The patch of target in this story lay mostly along helices near the end of the protein chain, with some neighbouring loop, and it mixed greasy side chains with charged ones. It belonged to an 8-oxo-dGTP diphosphatase from Maricaulis, and the binder was a 119-residue nanobody. Every structure and outcome here came from computational prediction, with nothing measured at the bench.

The target sequence: MELSETIEAIPQFGVCEAGTPYSVRPCAFGIAVNDGGHIALVRIARETYVNWDLPGGMIDPGESEAEALAREFCEETGWTVTPGALVARAEQFTITRTGERRRNQCGFFLCELGAMNGGKIEDDHELVWLDPHEALTRLRHPAAAWAVTQWLRMGRVCGSP

The starting nanobody: QVKLQESGGGLVQPGGSLRLSCASSVPISIFVLMGWYRQAPGKQRELVAGITDDGNTYYADSVKGRFTISRDDAKNTVFLQMNSLTTEDTAVYYCNAFRIIPYYQDFYWGQGTQVTVSS

Co-folded model of the target and the binder:
């Protein structure tokens, strides 16, 4: 439903080729902060390359954004989380290695870190805690990097003199 | 071509103050984030302070309450006021800016300015 269109448009990132069909994928990603002020990234190492993403992924049919995010976070890292406030929404256009064109409609949420529960199933995903400004140099997708900047804008520093 | 030029470094006694400036060759409003990193000899570069285009700030725990980042969009300049300096603040300080637009993101770095705190 396009009622989510407001006076301010949701930003779009990546290349969208005119006249080309894109698979729409609703997604949820998390910004989880540890006691040291570092955020969780997943480092995805494959044969010859490495990618860095926020934990999260596609929302399965019947899932809420929070349910999908908690599930994906655990599958990728082995940690439980409690998704909280929405930080930002953005769309990310991507092309997979097999040529599939995707329009990822992403929600980015604060996450409270829970406990390790052994639920990790993504062997090629490594949880890495990085300072958020360093994370911006690593994140693969502009939509995720932009969401981290929106989180930083929310005034995480006490405003006293 | 984006260029960032730091100035204001130098030698100062413990307890003293310095103000660093980072002048940008382009309007700083195009950067969603600007900031300061530092690197001491034999150590990895670390983030010190950051400021968003709408004025929100971030500080490393080691400098909170002593350092203040600010921006002056009319002068295309970001500042770092450093007070109550200790020898542990001795490092090369680098200005950094982050730009993100559709299908493009990049960081820009200055050349650095030396800050030395010693008696």

Residues are numbered straight along each chain, without an antibody numbering scheme. Each design was made from, and compared with, the best one so far, called the parent sequence. At the outset, the nanobody could not be placed on the target with confidence.

The first design swapped leucine 33 to phenylalanine in CDR1, and in terms of predicted binding it was a step backward. Neither version had a dependable position on the target, so no contact could explain why the larger, aromatic side chain fared worse.

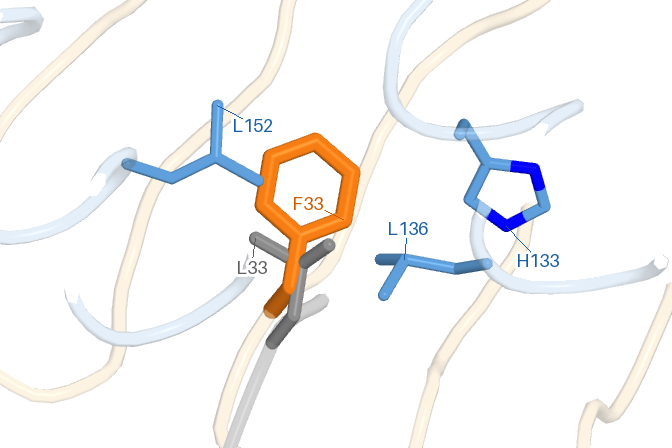
Leucine 33 to phenylalanine near the target's His133, Leu136 and Leu152, with the old side chain gray, the new one orange and target residues blue. In every panel, a dashed line is a polar contact in that particular model; a bond that most other predictions lack is treated as absent in the text.

Changing leucine 33 to valine gave a design predicted to be about level with the parent sequence. The smaller side chain did settle against the target's His133 and Leu136, but that brought no clear gain, and leucine stayed.

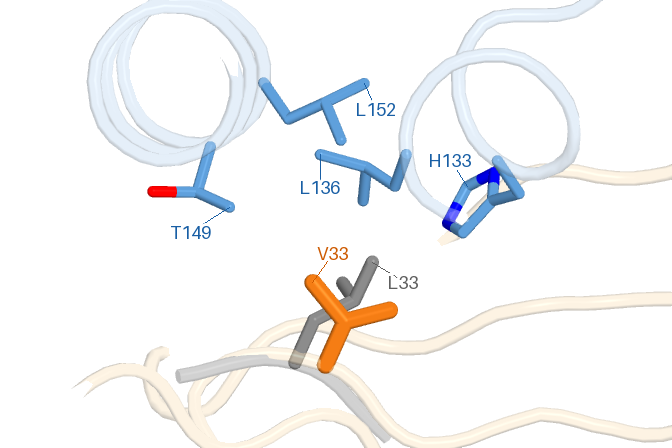
Leucine 33 to valine, with the target's His133, Leu136, Thr149 and Leu152.

Consider proline 102 to valine in CDR3, which improved predicted binding. The nanobody now sat in a defined position, with a hydrogen bond between the backbones of its Val102 and the target's Gly14. Proline lacks a backbone NH and restricts the shape of a loop, so removing it may have allowed this pairing. This design became the parent sequence.

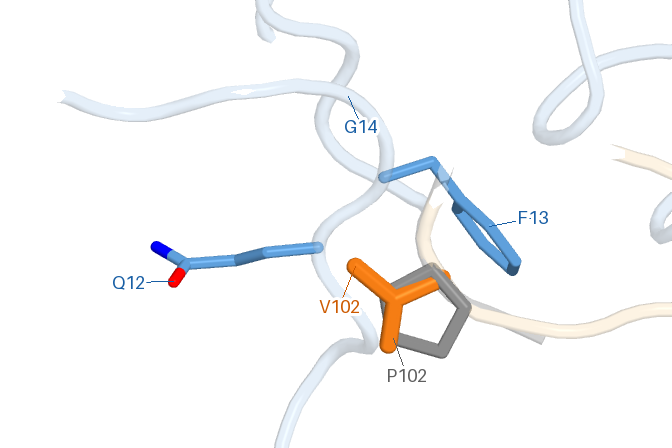
Proline 102 to valine, with the target's Gln12, Phe13 and Gly14.

With threonine 52 to aspartate in CDR2, predicted affinity fell sharply. Threonine had rested against the target's Leu152 and Arg153, and the variant had no reliable placement. A nearby arginine might seem to invite an acid, but the swap removed a methyl group and put charge beside a leucine, probably a poor trade.

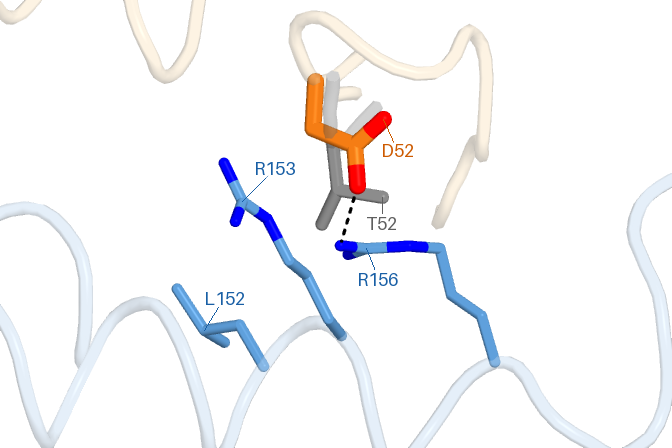
Threonine 52 to aspartate, with the target's Leu152, Arg153 and Arg156.

Next door, aspartate 53 to serine was a loss in predicted binding. The aspartate had formed a salt bridge with the target's Arg153. Serine is shorter and neutral, and losing that charge pair plausibly explained why the modelled complex became uncertain.

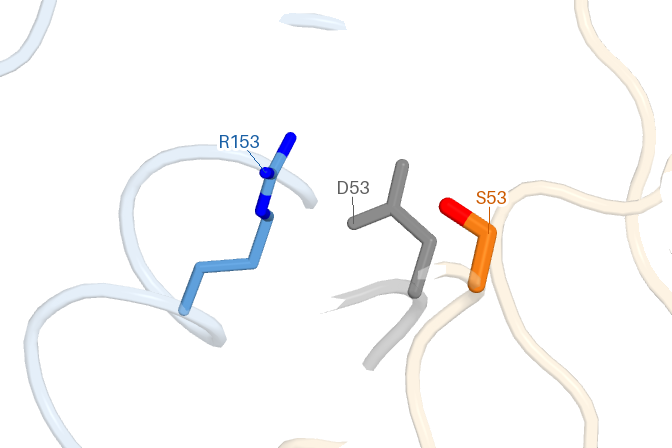
Aspartate 53 to serine, with the target's Arg153.

Swapping tyrosine 103 to arginine in CDR3 put the design below the parent sequence in the predictions. The tyrosine had lain against the target's Gly14 and Val15, whereas the arginine version found no convincing fit. A flat ring likely suited this uncharged stretch better than a flexible, charged chain.

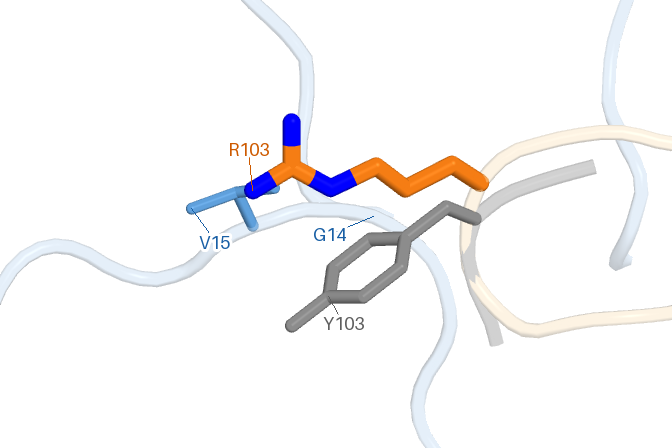
Tyrosine 103 to arginine, with the target's Gly14 and Val15.

Another CDR3 swap, aspartate 106 to isoleucine, worsened predicted binding and left the nanobody's placement in doubt. The aspartate had made no consistent contact with the target, so the interface offered no explanation. An effect on the loop's own shape was one possibility.

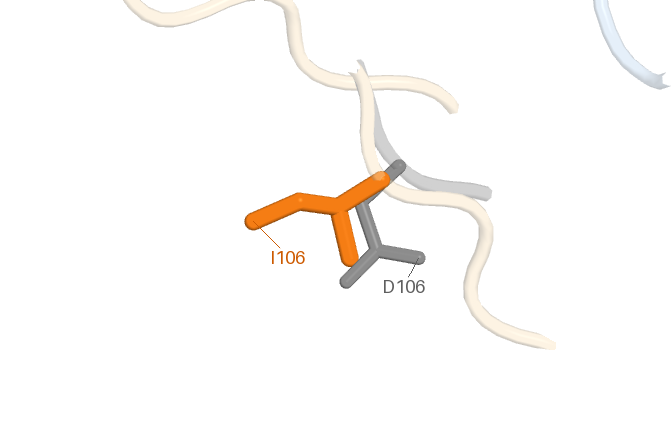
Aspartate 106 to isoleucine, with no target residue close enough to draw.

One design paired aspartate 54 to serine in CDR2 with glutamine 105 to phenylalanine in CDR3, and its computed affinity dropped. Asp54 had leaned on the target's Arg153, while Gln105 had hydrogen-bonded to the backbone of the target's Leu139 and touched Ala145. No trustworthy complex emerged, and either swap could have been responsible.

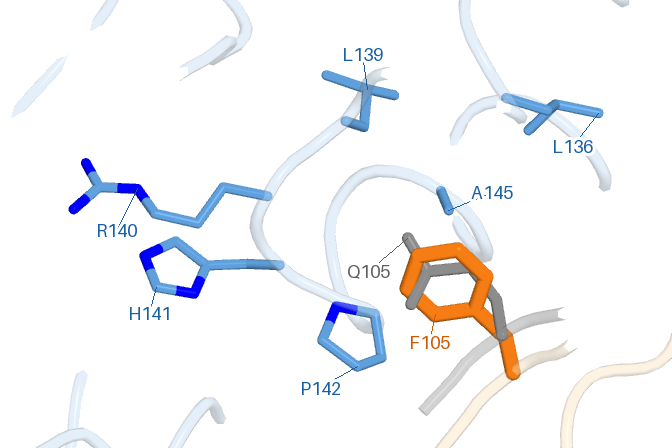
Glutamine 105 to phenylalanine, with target residues including Leu136, Leu139 and Ala145.

Combining leucine 33 to tryptophan with isoleucine 100 to leucine in CDR3 was a large step backward in predicted binding. Leu33 had met the target's His133 and Leu152, and Ile100 had nestled among its Phe13, Ala145 and Trp146. Extra bulk at one site or altered branching at the other may have unsettled the complex, but the two could not be separated.

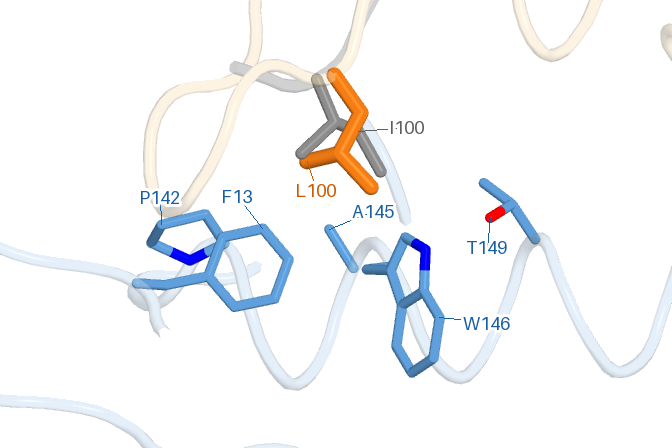
Isoleucine 100 to leucine, laid onto the parent's pose, with target residues including Phe13, Ala145 and Trp146.

Glutamine 105 to proline landed far below the parent sequence in the modelling, without a clear binding position. Proline could not reproduce glutamine's hydrogen bond to the backbone of the target's Leu139, and its ring may also have distorted CDR3.

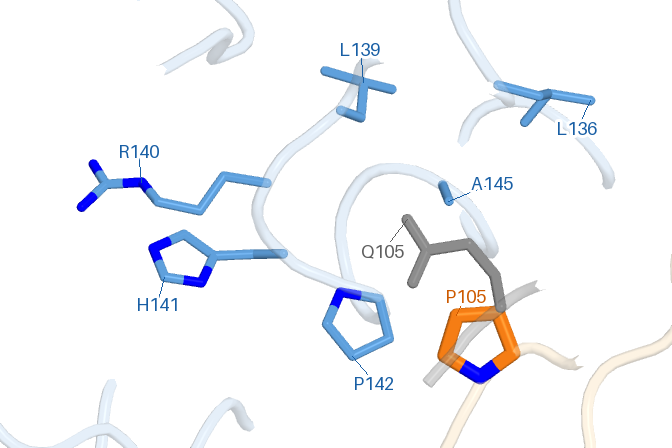
Glutamine 105 to proline, with target residues including Leu139, Pro142 and Ala145.

At the same position, glutamine 105 to tyrosine greatly weakened predicted binding, again leaving no firm placement. Tyrosine can form hydrogen bonds, but from the tip of a long, rigid ring. Taken with proline, this suggested that the target's backbone at Leu139 called for a slim polar group with glutamine's reach.

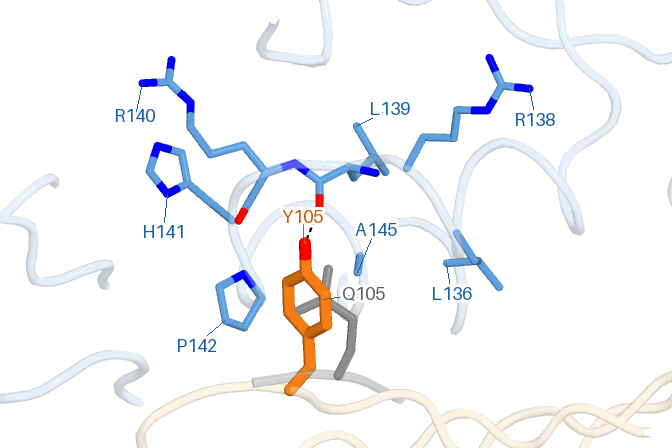
Glutamine 105 to tyrosine, with target residues including Leu136, Leu139 and Ala145.

Back in CDR2, asparagine 56 to leucine cut the expected affinity steeply. Asparagine had sat against the target's Arg153, and with leucine the complex was no longer well defined. The two are similar in size, so the polar amide was probably what mattered beside this charged side chain.

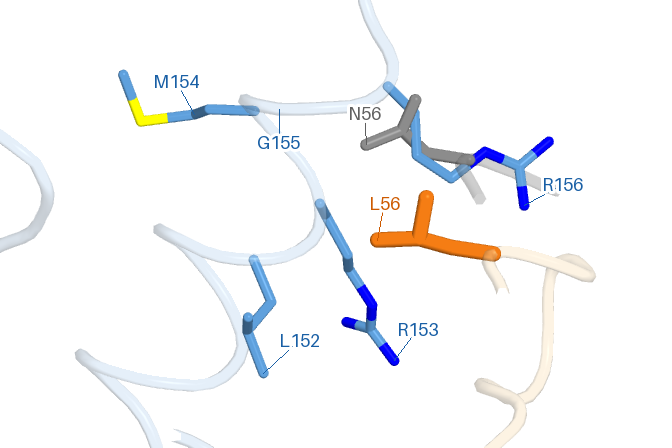
Asparagine 56 to leucine, with target residues including Leu152, Arg153 and Arg156.

For predicted binding, phenylalanine 98 to tryptophan in CDR3 was a major setback. Phenylalanine had pressed against the target's Leu136 and Thr149, while the tryptophan design could not be positioned reliably. The larger ring system may simply have lacked room between the helices.

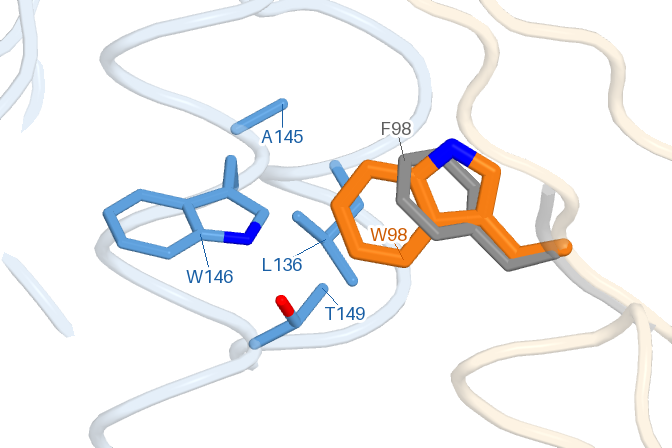
Phenylalanine 98 to tryptophan, laid onto the parent's pose, with the target's Leu136, Ala145, Trp146 and Thr149.

Tyrosine 58 to threonine in CDR2 came out roughly even with the parent sequence in the predictions. Tyrosine had hydrogen-bonded to the target's His133 and lain against it and Leu152, whereas threonine only grazed Asp131. The nanobody also lost the hydrogen bond from its Tyr37 to Asp131, along with contacts from its Thr52 to Arg153 and its Phe98 to Thr149. The contacts did not explain why this cost so little. Tyrosine was kept.

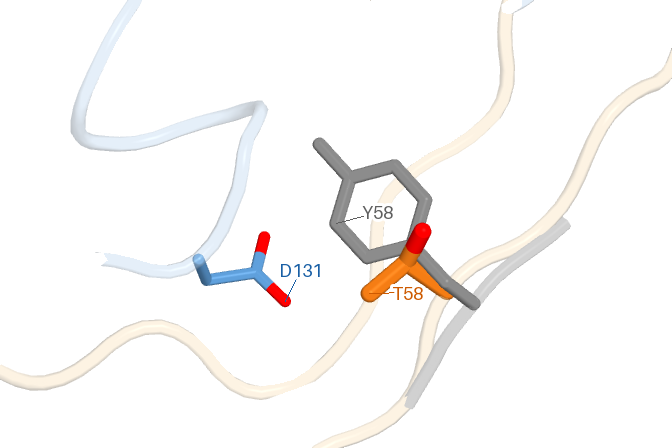
Tyrosine 58 to threonine, with the old binder laid onto the new pose, beside the target's Asp131.

Then came phenylalanine 98 to serine, which made predicted binding much worse. The nanobody's position became uncertain, presumably because a small, polar side chain could not replace the ring's hydrophobic contact with the target's Leu136 and Thr149.

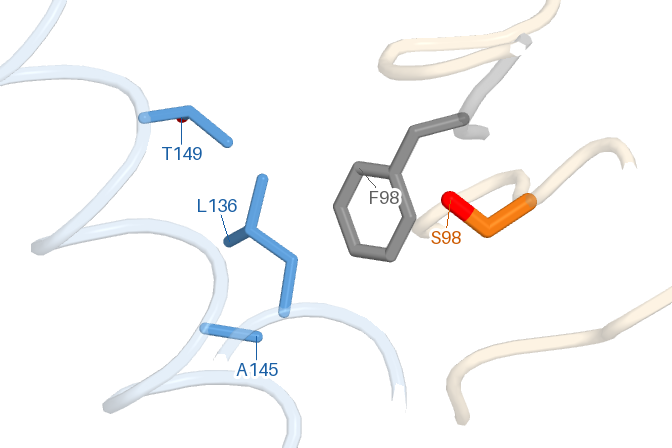
Phenylalanine 98 to serine, with the target's Leu136, Ala145 and Thr149.

With phenylalanine 98 to isoleucine, computed affinity rose sharply. Isoleucine kept the contact with the target's Leu136 and traded Thr149 for His133 and Thr137. Around it, the nanobody's Leu33 reached Leu136, its Tyr58 reached Pro132 and its Gln105 gained a hydrogen bond to the Leu136 backbone, although its Phe107 left His133 and Leu136. Given the tryptophan and serine results, the site seemed to prefer a compact hydrophobic side chain that let its neighbours settle in. This became the parent sequence.

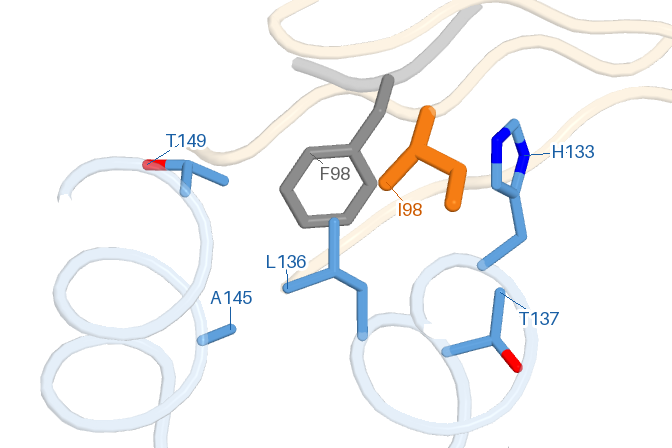
Phenylalanine 98 to isoleucine, with target residues including His133, Leu136 and Thr137.

On that background, tyrosine 58 to arginine set predicted binding back. Tyrosine had covered the target's Pro132, His133 and Leu152 and hydrogen-bonded to His133, but arginine merely brushed Trp151 and Leu152. The nanobody's Asn56 picked up a contact with Arg156, yet its Tyr37 lost packing against Asp131, and its Asn96 and Ile98 lost their hold on His133. Since threonine had been tolerated earlier, the trouble may have been arginine's length or charge more than the missing ring.

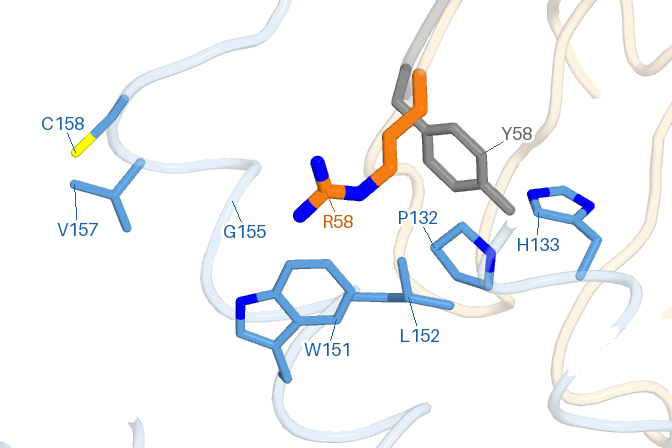
Tyrosine 58 to arginine, with target residues including Pro132, His133, Trp151 and Leu152.

Making valine 32 to asparagine and leucine 33 to valine together in CDR1 lifted the design above the parent sequence in predicted binding. Asn32 stayed against the target's Thr149, and Val33 kept His133 and Leu136 while letting go of Leu152. The nanobody's Asp54 gained a salt bridge to Arg153 and its Ile100 reached Thr149, while its Tyr58 slipped off Pro132. A smaller residue at 33 may have let the loops reseat, but that swap alone had been neutral in an earlier parent, so neither could take sole credit. Both were carried forward.

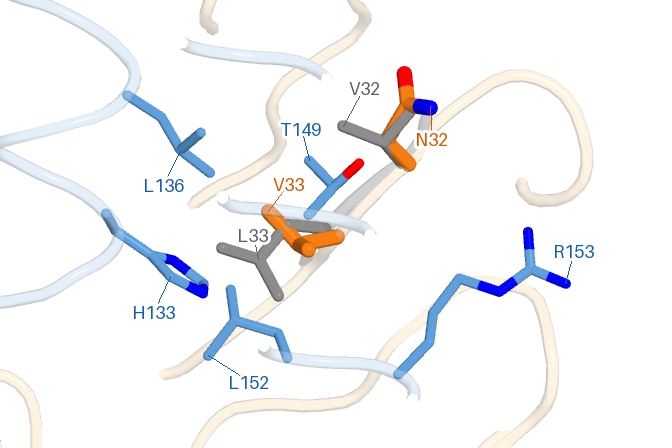
Valine 32 to asparagine and leucine 33 to valine, with the target's His133, Leu136, Thr149, Leu152 and Arg153.

That design was the best overall, carrying Asn32, Val33, Ile98 and Val102. Its predicted binding was far better than the starting nanobody's, and its interface was modelled with confidence.

The final sequence: QVKLQESGGGLVQPGGSLRLSCASSVPISIFNVMGWYRQAPGKQRELVAGITDDGNTYYADSVKGRFTISRDDAKNTVFLQMNSLTTEDTAVYYCNAIRIIVYYQDFYWGQGTQVTVSS

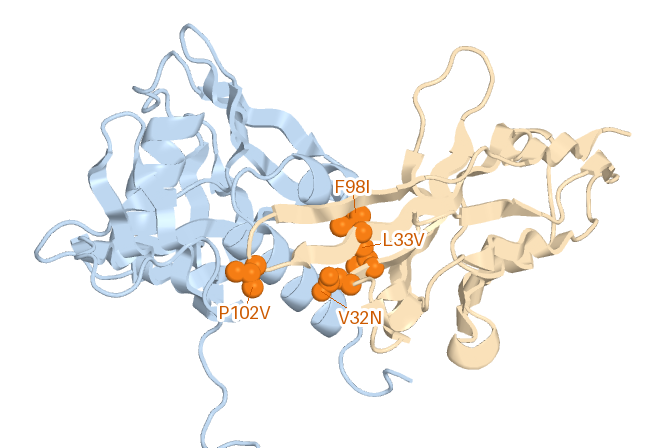
The whole final complex, with the target pale blue, the nanobody pale orange and side chains that differ from the start as orange spheres.

So what did this target want from a binder? At the centre, the predictions favored compact hydrophobic side chains: the nanobody's Ile98 and Val33 on the target's His133 and Leu136, and its Ile100 against Pro142, Ala145, Trp146 and Thr149. Around them, the nanobody's Asn96 and Tyr58 hydrogen-bonded to His133, though the tyrosine had proved replaceable by threonine. Its framework residues Tyr37 and Arg45, never varied, paired with the target's Asp131 and Glu134.

At the edges, the predictions favored specific partners. The target's Arg153 suited aspartate at binder position 53, joined by Asp54, with threonine at 52 and a polar amide at 56. The exposed backbone of the target's Leu136 and Leu139 suited glutamine at 105, and its Gly14 and Val15 suited valine at 102, with its backbone free to pair, followed by tyrosine at 103.

The predictions argued against large rings at binder positions 33, 98 and 105, serine at 53 or 98, proline at 102 or 105, leucine at 56, and new charges at 52, 58 or 103. They also favored keeping Asp106, a reminder that a residue can matter without steadily touching the target.